The target is a protein from Anaeroplasma annotated as lecithin:retinol acyltransferase, and the sequence used may be a single domain of it.

Target sequence: MPKWSLREAKMGDIIRVSIGKNMHHYGIYVSDSEVIQYGTGMDIFSKKEDVSIISTTIDDFINGKFLEVREYSVIEKLKKNSVAKTISLARARLGEAKYDILNNNCEHFVNECVFNKHESLEAEKYSENLKWFSVFLYKIWYKFIFNCLNIRGKIVT

The site is a helical surface rich in aromatic and aliphatic side chains, bordered by loops and a little strand. An 88-residue minibinder meets it mainly through its third and fourth helices and the loop between them.

Starting binder: SKREAKQRSLQRLIEIFEKYGLDDPGNKFHDKYVLAKRAADDPNGIQEGLMRVLLVLFAVVRDPDGGVHFSIDDMEEMMELLEIAADN

Here is the predicted structure of the unmutated complex.
Amino acid sequence: MPKWSLREAKMGDIIRVSIGKNMHHYGIYVSDSEVIQYGTGMDIFSKKEDVSIISTTIDDFINGKFLEVREYSVIEKLKKNSVAKTISLARARLGEAKYDILNNNCEHFVNECVFNKHESLEAEKYSENLKWFSVFLYKIWYKFIFNCLNIRGKIVT
Amino acid sequence: SKREAKQRSLQRLIEIFEKYGLDDPGNKFHDKYVLAKRAADDPNGIQEGLMRVLLVLFAVVRDPDGGVHFSIDDMEEMMELLEIAADN
């Protein structure tokens, strides 16, 4: 399980803020004037325009919320990219506009920069919740259908 | 009343659809939304309203390229509302 702390961000850190239940917005901290991130966290719920990799200030990233900073296990420290490589990978993708909440989100972005892994625990969580929501919709649908059949049976008899 | 609770639940579901832009004529799911809203606003349309709301939800969930992605919080609220609207 990834660990998060309330310490000050350092160059190359993965940072996040909460944007809802079990959802966060992620970025790569370079400095207080350069936080590289995929979208702004609120634009992922809108289709108004293309979501792209941008750079903002730390204050704009935080937007009055609580900043958390990624902590690494001993094994993760051995596997992670250097700070310089992390920043180089993040900057190289500025302007990319291929955002997808399930397959190419802000968490994927930071894990690709730091670990070379195409991975998002939040996308997995979202996909699981969507699966359960779909099952629930079928439950309600069949309940509705059975109620309709029972009403027709009572009317006929 | 139970009927009024069902209608308010359907109307709240419609408000959630509007949050995600289904009231925009350019939205892929707009035509389904219009039918759902009409039924949800009709005091005698609760059963049709529930059906129409479900058809919107199935269309959205089955089409990831349609550009509508409900938050987990909204999915949870919609489940609660649907339980009320479908209650016997």

All structures and binding outcomes here are computed, and none has been measured. Each candidate is made from, and compared with, the best design so far, which I call the parent.

## Candidate 1: position 69

We start with asparagine in place of His69, a binder loop residue resting against the target's Ile101. Binding-wise, the variant is predicted to be improved, and it becomes the parent. Asn69 still touches Ile101, so the contacts don't explain the gain, though a smaller polar side chain may fit this spot more easily.

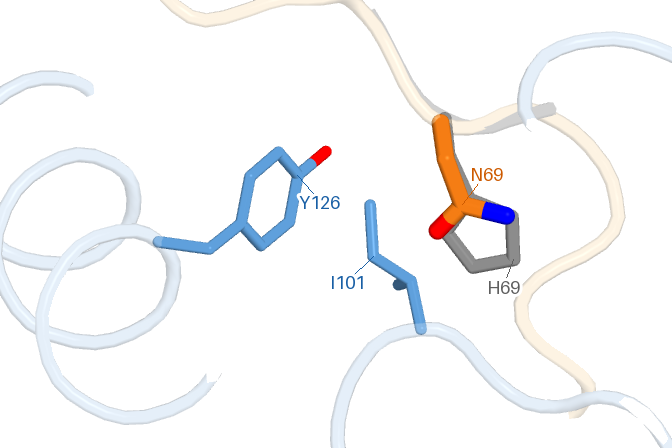
Asparagine (orange) in place of the binder's His69 (gray), with the target's Ile101 and Tyr126 in blue. Only one of the repeated predictions is pictured each time, with dashes for its possible hydrogen bonds; only those that persist from model to model count as bonds in the text.

## Candidate 2: positions 44 and 69

This candidate has aspartate in place of the binder's Asn44, which makes no consistent target contact, and histidine in place of Asn69, which touches the target's Ile101. Following these swaps, the modelled complex is less stable, and the parent stays. Asp44 also lacks steady contacts, while His69 meets Ile101. Undoing the first swap could explain the loss, but the aspartate is never tested alone.

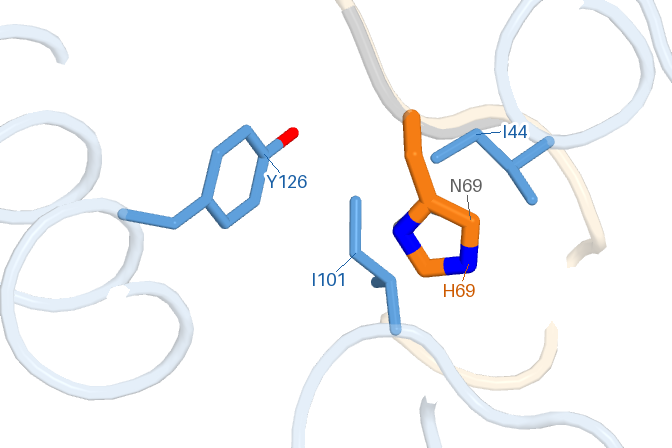
Histidine in place of the binder's Asn69, with the target's Ile44, Ile101 and Tyr126.

## Candidate 3: position 76

On the fourth helix, tyrosine goes in place of Glu76, which forms a salt bridge with the target's Lys21. Compared with the parent, this produces tighter predicted binding, and the swap is carried forward. The salt bridge gives way to a hydrogen bond with the target's Asn129. Exposed ion pairs often contribute little in water, so a rigid ring reaching the target helix may be the better bargain.

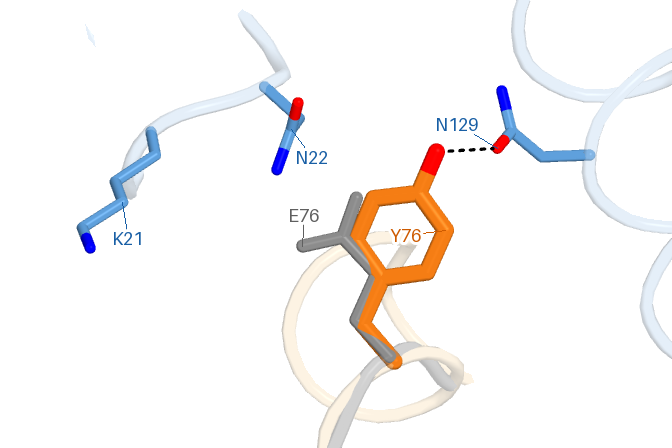
Tyrosine in place of the binder's Glu76, with the target's Lys21, Asn22 and Asn129.

## Candidate 4: position 73

Next is asparagine in place of Asp73, which lies against the target's Gly20 and Lys21 and hydrogen-bonds to Asn22 and the Lys21 backbone. Predicted binding is impaired, so we keep the aspartate. Asn73 merely touches Lys21, and the binder's Ile72 and Met75 lose contact with the target's Asn22 and Asn129, respectively. The carboxylate, a stronger hydrogen-bond acceptor than the amide, probably anchors this end of the helix.

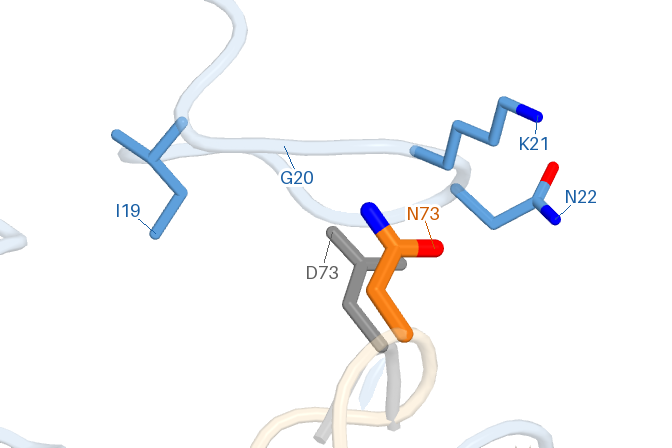
Asparagine in place of the binder's Asp73, with the target's Ile19, Gly20, Lys21 and Asn22.

## Candidate 5: position 58

On the third helix we have methionine in place of Phe58, which sits against the target's Leu137, Tyr138 and Trp141. The complex is computed to be about equally stable, and the parent stands. Met58 reaches the same residues, suggesting that a ring is dispensable. Elsewhere, the binder's Arg62 loses its hydrogen bond to Tyr138, and its Tyr76 gains packing against the target's Asn129.

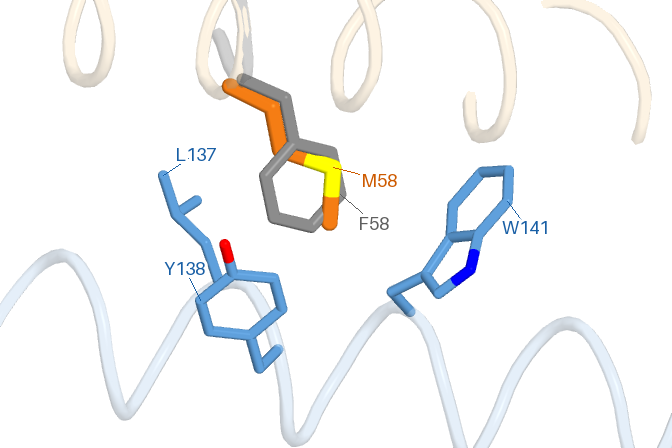
Methionine in place of the binder's Phe58, with the target's Leu137, Tyr138 and Trp141.

## Candidate 6: position 69

Here glutamate goes in place of Asn69, the loop residue touching the target's Ile101. The swap produces looser predicted binding than the parent and is dropped. Glu69 keeps that contact but brings a negative charge close to the target's Asp100, so repulsion is a likely cause. The binder's Met75 also loses touch with the target's Asn129.

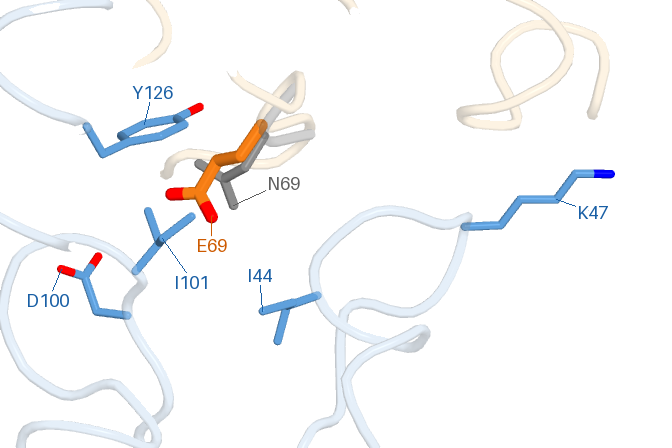
Glutamate in place of the binder's Asn69, with target residues including Asp100 and Ile101.

## Candidate 7: position 86

Near the end of the fourth helix, serine goes in place of Ala86, which touches the target's Ile140. Binding-wise, the prediction is essentially unchanged, and alanine stays. Ser86 keeps Ile140 and adds packing and hydrogen bonding with the target's Lys143. At this edge of the interface, the new bonds may only replace those made with water.

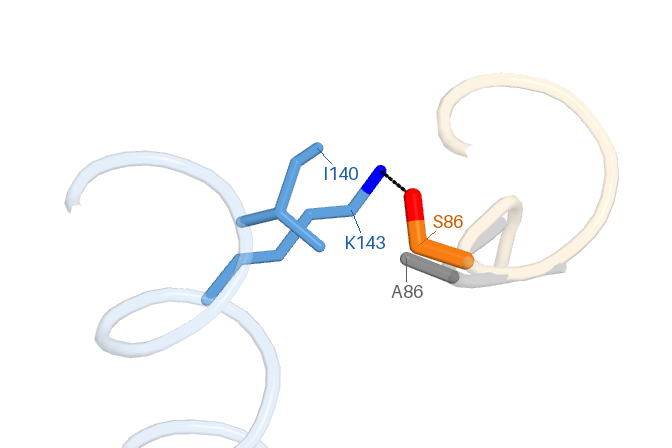
Serine in place of the binder's Ala86, with the target's Ile140 and Lys143.

## Candidate 8: position 58

Now leucine goes in place of Phe58, against the target's Leu137, Tyr138 and Trp141. Following the swap, the modelled complex is about as stable as before, so the parent is retained. Leu58 preserves those contacts, as methionine did. This patch seems to ask for hydrophobic cover without being particular about shape.

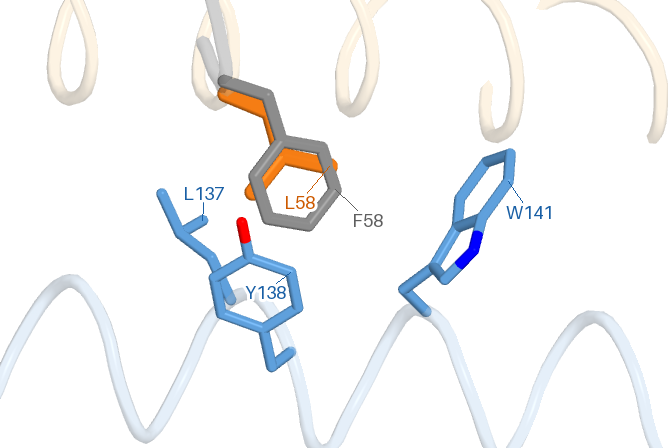
Leucine in place of the binder's Phe58, with the target's Leu137, Tyr138 and Trp141.

## Candidate 9: positions 57 and 58

This pair is phenylalanine in place of Leu57, which contacts the target's Phe133 and Leu137, and isoleucine in place of Phe58, which contacts Leu137, Tyr138 and Trp141. Together they produce predicted binding equivalent to the parent's, and neither is kept. Phe57 retains leucine's partners, while Ile58 no longer reaches Leu137 and the binder's Val61 loses the target's Leu130. The face appears to tolerate redistributed bulk, although the swaps could be offsetting each other.

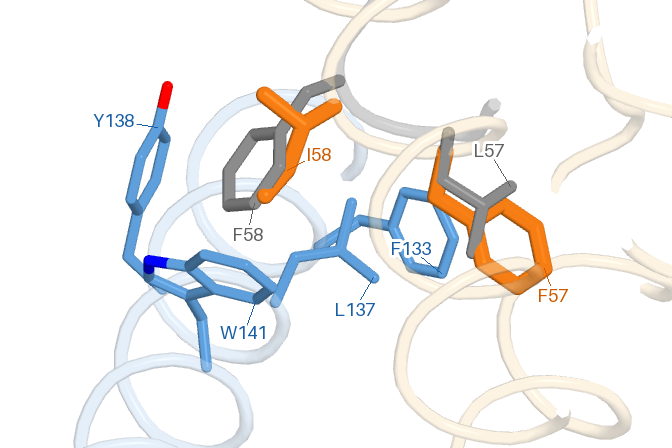
Phenylalanine and isoleucine in place of the binder's Leu57 and Phe58, with the target's Phe133, Leu137, Tyr138 and Trp141.

## Candidate 10: position 67

In the connecting loop, alanine goes in place of Gly67, which just grazes the target's Ser46 and Lys47. Predicted binding is unchanged, and we stay with glycine. Ala67 brushes the same residues, plus the target's Phe45. There seems to be room for a methyl group but little for it to bury.

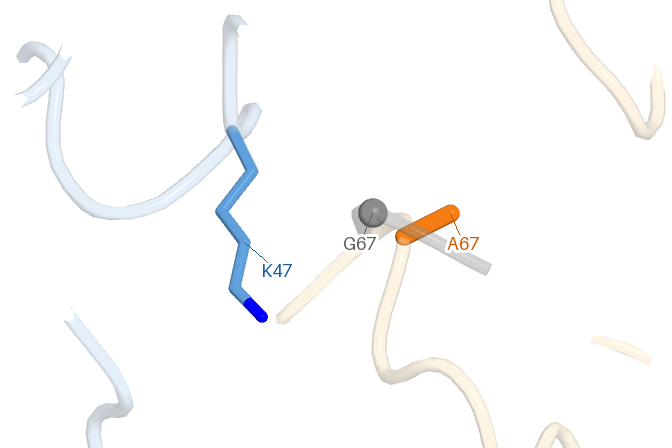
Alanine in place of the binder's Gly67, with the target's Lys47.

## Candidate 11: positions 51 and 75

Isoleucine goes in place of Met51, which lies on the target's Trp141 and Phe144, and tryptophan in place of Met75, which nestles among Tyr126, Asn129, Leu130 and Phe133. The complex is predicted to be far less stable, and both swaps are discarded.

Ile51 keeps methionine's partners, but Trp75 trades Tyr126 and Asn129 for Leu137. The binder's Leu57 and Val61 lose the target's Phe133, which its Ile72 now touches, and its Asp65 comes close to the like-charged Asp100 of the target. I suspect the bulky indole disturbs the packing, but neither swap is tested alone.

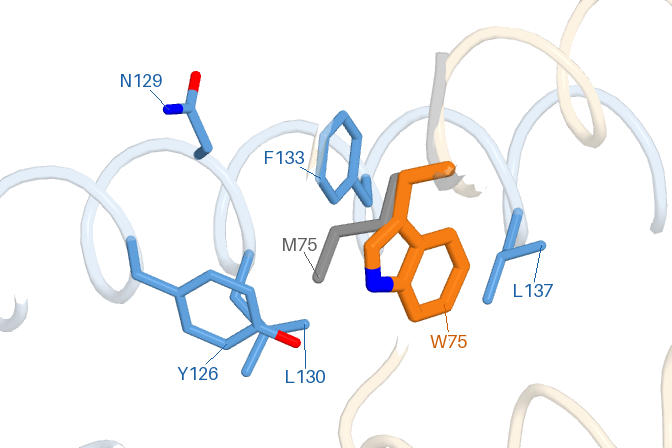
Tryptophan in place of the binder's Met75, with the target's Tyr126, Asn129, Leu130, Phe133 and Leu137.

## Candidate 12: position 83

On the fourth helix, aspartate goes in place of Glu83, which leans on the target's Phe136 and pairs with its Lys139. Against the parent, this gives equivalent computed binding, so glutamate remains. The shorter Asp83 still touches Phe136 but loses the salt bridge, which suggests that this ion pair contributes little.

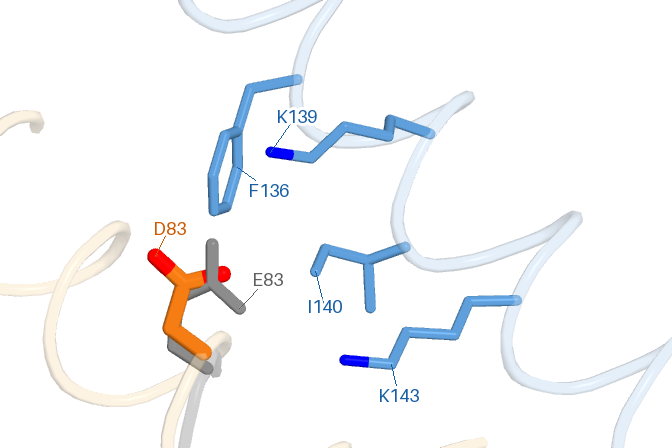
Aspartate in place of the binder's Glu83, with the target's Phe136, Lys139, Ile140 and Lys143.

## Candidate 13: position 69

This time leucine goes in place of Asn69, beside the target's Ile101. Binding-wise, the variant is predicted to be impaired, and asparagine stays. Leu69 contacts the target's Tyr126 instead, and the binder's Tyr20 and Ser71 both lose the target's Phe45, although its Asp73 gains a salt bridge with Lys21. Leucine may reseat the loop. With histidine and glutamate also faring worse, the position seems to prefer something small, polar and neutral.

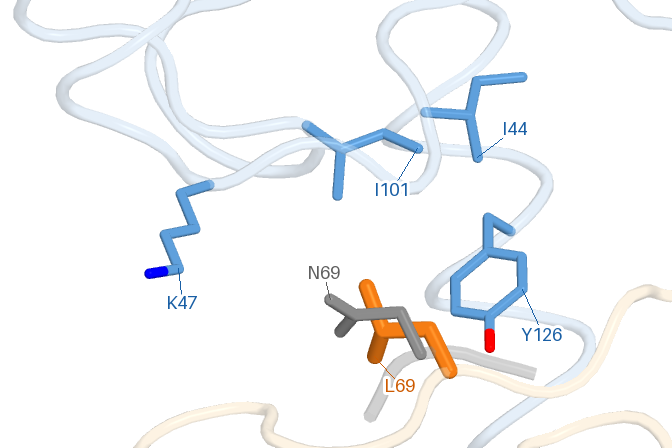
Leucine in place of the binder's Asn69, with the target's Ile44, Lys47, Ile101 and Tyr126.

## Candidate 14: position 47

On the third helix, methionine goes in place of Gln47, which rests on the target's Phe144. Following the swap, the modelled complex is equally stable, and the parent is unchanged. Met47 meets the same ring, and the extra hydrophobicity apparently buys little without a new partner.

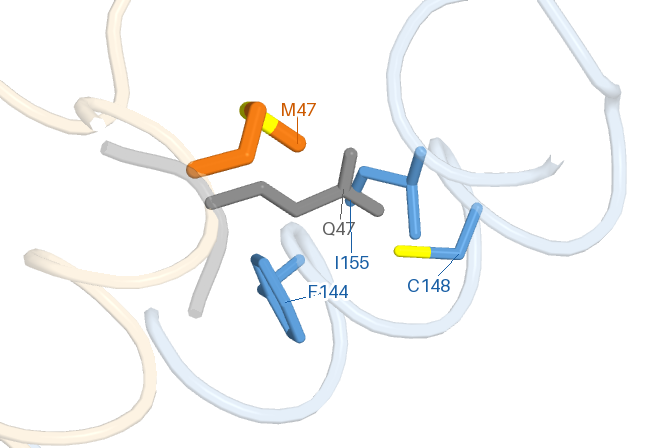
Methionine in place of the binder's Gln47, with the target's Phe144, Cys148 and Ile155.

## Candidate 15: positions 58 and 79

We have methionine in place of Phe58, on the target's Leu137, Tyr138 and Trp141, and lysine in place of Met79, on its Trp132, Phe133 and Phe136. The pair produces predicted binding on a par with the parent's and is not adopted. Met58 keeps its partners, while Lys79 holds Trp132 and Phe136 but loses Phe133. The binder's Met75 and Tyr76 pick up Trp132, and its Glu83 loses the salt bridge to Lys139. Lysine's aliphatic stem can plausibly stand in for methionine here.

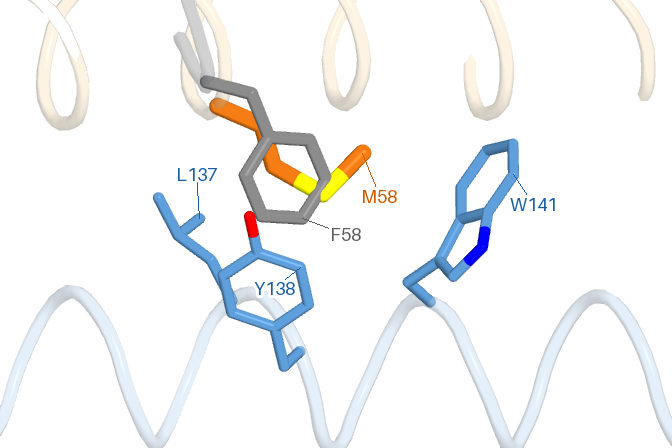
Methionine in place of the binder's Phe58, with the target's Leu137, Tyr138 and Trp141.

## Candidate 16: position 79

Glutamine now goes in place of Met79, against the target's Trp132, Phe133 and Phe136. Computed binding is about the same, so methionine stays. Gln79 keeps the phenylalanines and lets go of Trp132. As with lysine, a long side chain can probably lie along the rings while its polar tip stays solvated.

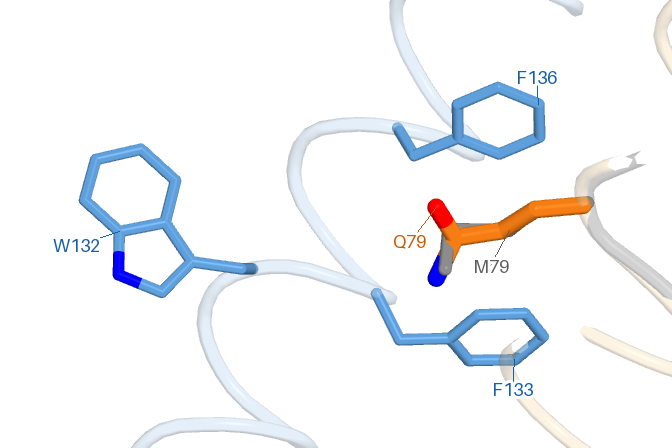
Glutamine in place of the binder's Met79, with the target's Trp132, Phe133 and Phe136.

## Candidate 17: positions 47 and 71

Methionine goes in place of Gln47, on the target's Phe144, together with valine in place of Ser71, a loop residue touching the target's Phe45. The complex is predicted to be more stable, and this becomes the parent.

Met47 still meets Phe144, while Val71 contacts the target's Ile19 and Met23 as well as Phe45. The binder's Lys19 and Tyr20 also gain the target's Met42. Since Met47 alone made no clear difference, valine is the likely source of the gain, presumably by filling a hydrophobic nook that serine left open.

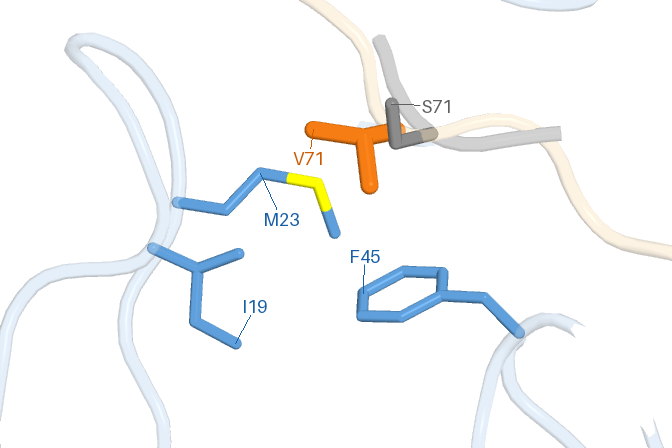
Valine in place of the binder's Ser71, with the target's Ile19, Met23 and Phe45.

## What the predictions favor

Candidate 17 is the best design overall, carrying Met47, Asn69, Val71 and Tyr76. Its predicted binding is far better than that of the starting design, and the interface is modelled with confidence.

Final binder: SKREAKQRSLQRLIEIFEKYGLDDPGNKFHDKYVLAKRAADDPNGIMEGLMRVLLVLFAVVRDPDGGVNFVIDDMYEMMELLEIAADN

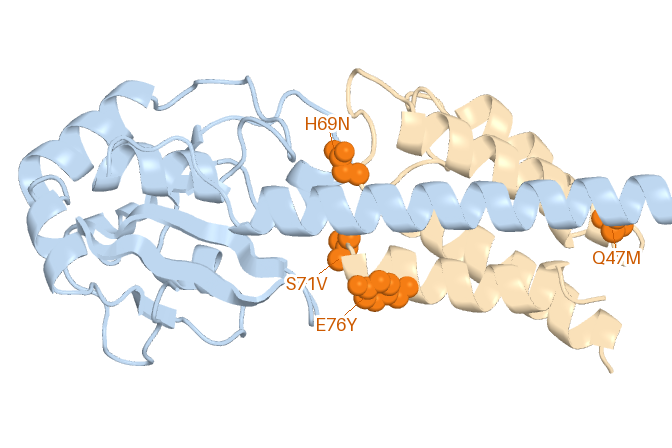
The final complex, with the target in pale blue, the binder in pale orange and the side chains that differ from the start as orange spheres.

The predictions favor broad hydrophobic cover of the target's helical face from Tyr126 to Phe144, supplied by binder positions 50, 51, 54, 55, 57, 58, 61, 75, 78, 79 and 82, several of them untested. Position 58 accepts phenylalanine, methionine or leucine, and position 79 tolerates long polar side chains. Polar contacts made from positions 83 and 86 seem to matter little.

The predicted gains cluster in the connecting loop and the start of the fourth helix. They favor a small neutral amide at 69 beside the target's Ile101, a compact hydrophobe at 71 against Ile19, Met23 and Phe45, and tyrosine at 76 reaching Asn129, with aspartate retained at 73 to hydrogen-bond to the Lys21 loop. They argue against histidine or leucine at 69, negative charge near the target's Asp100, neutralizing the binder's Asp73, and combining isoleucine at 51 with tryptophan at 75.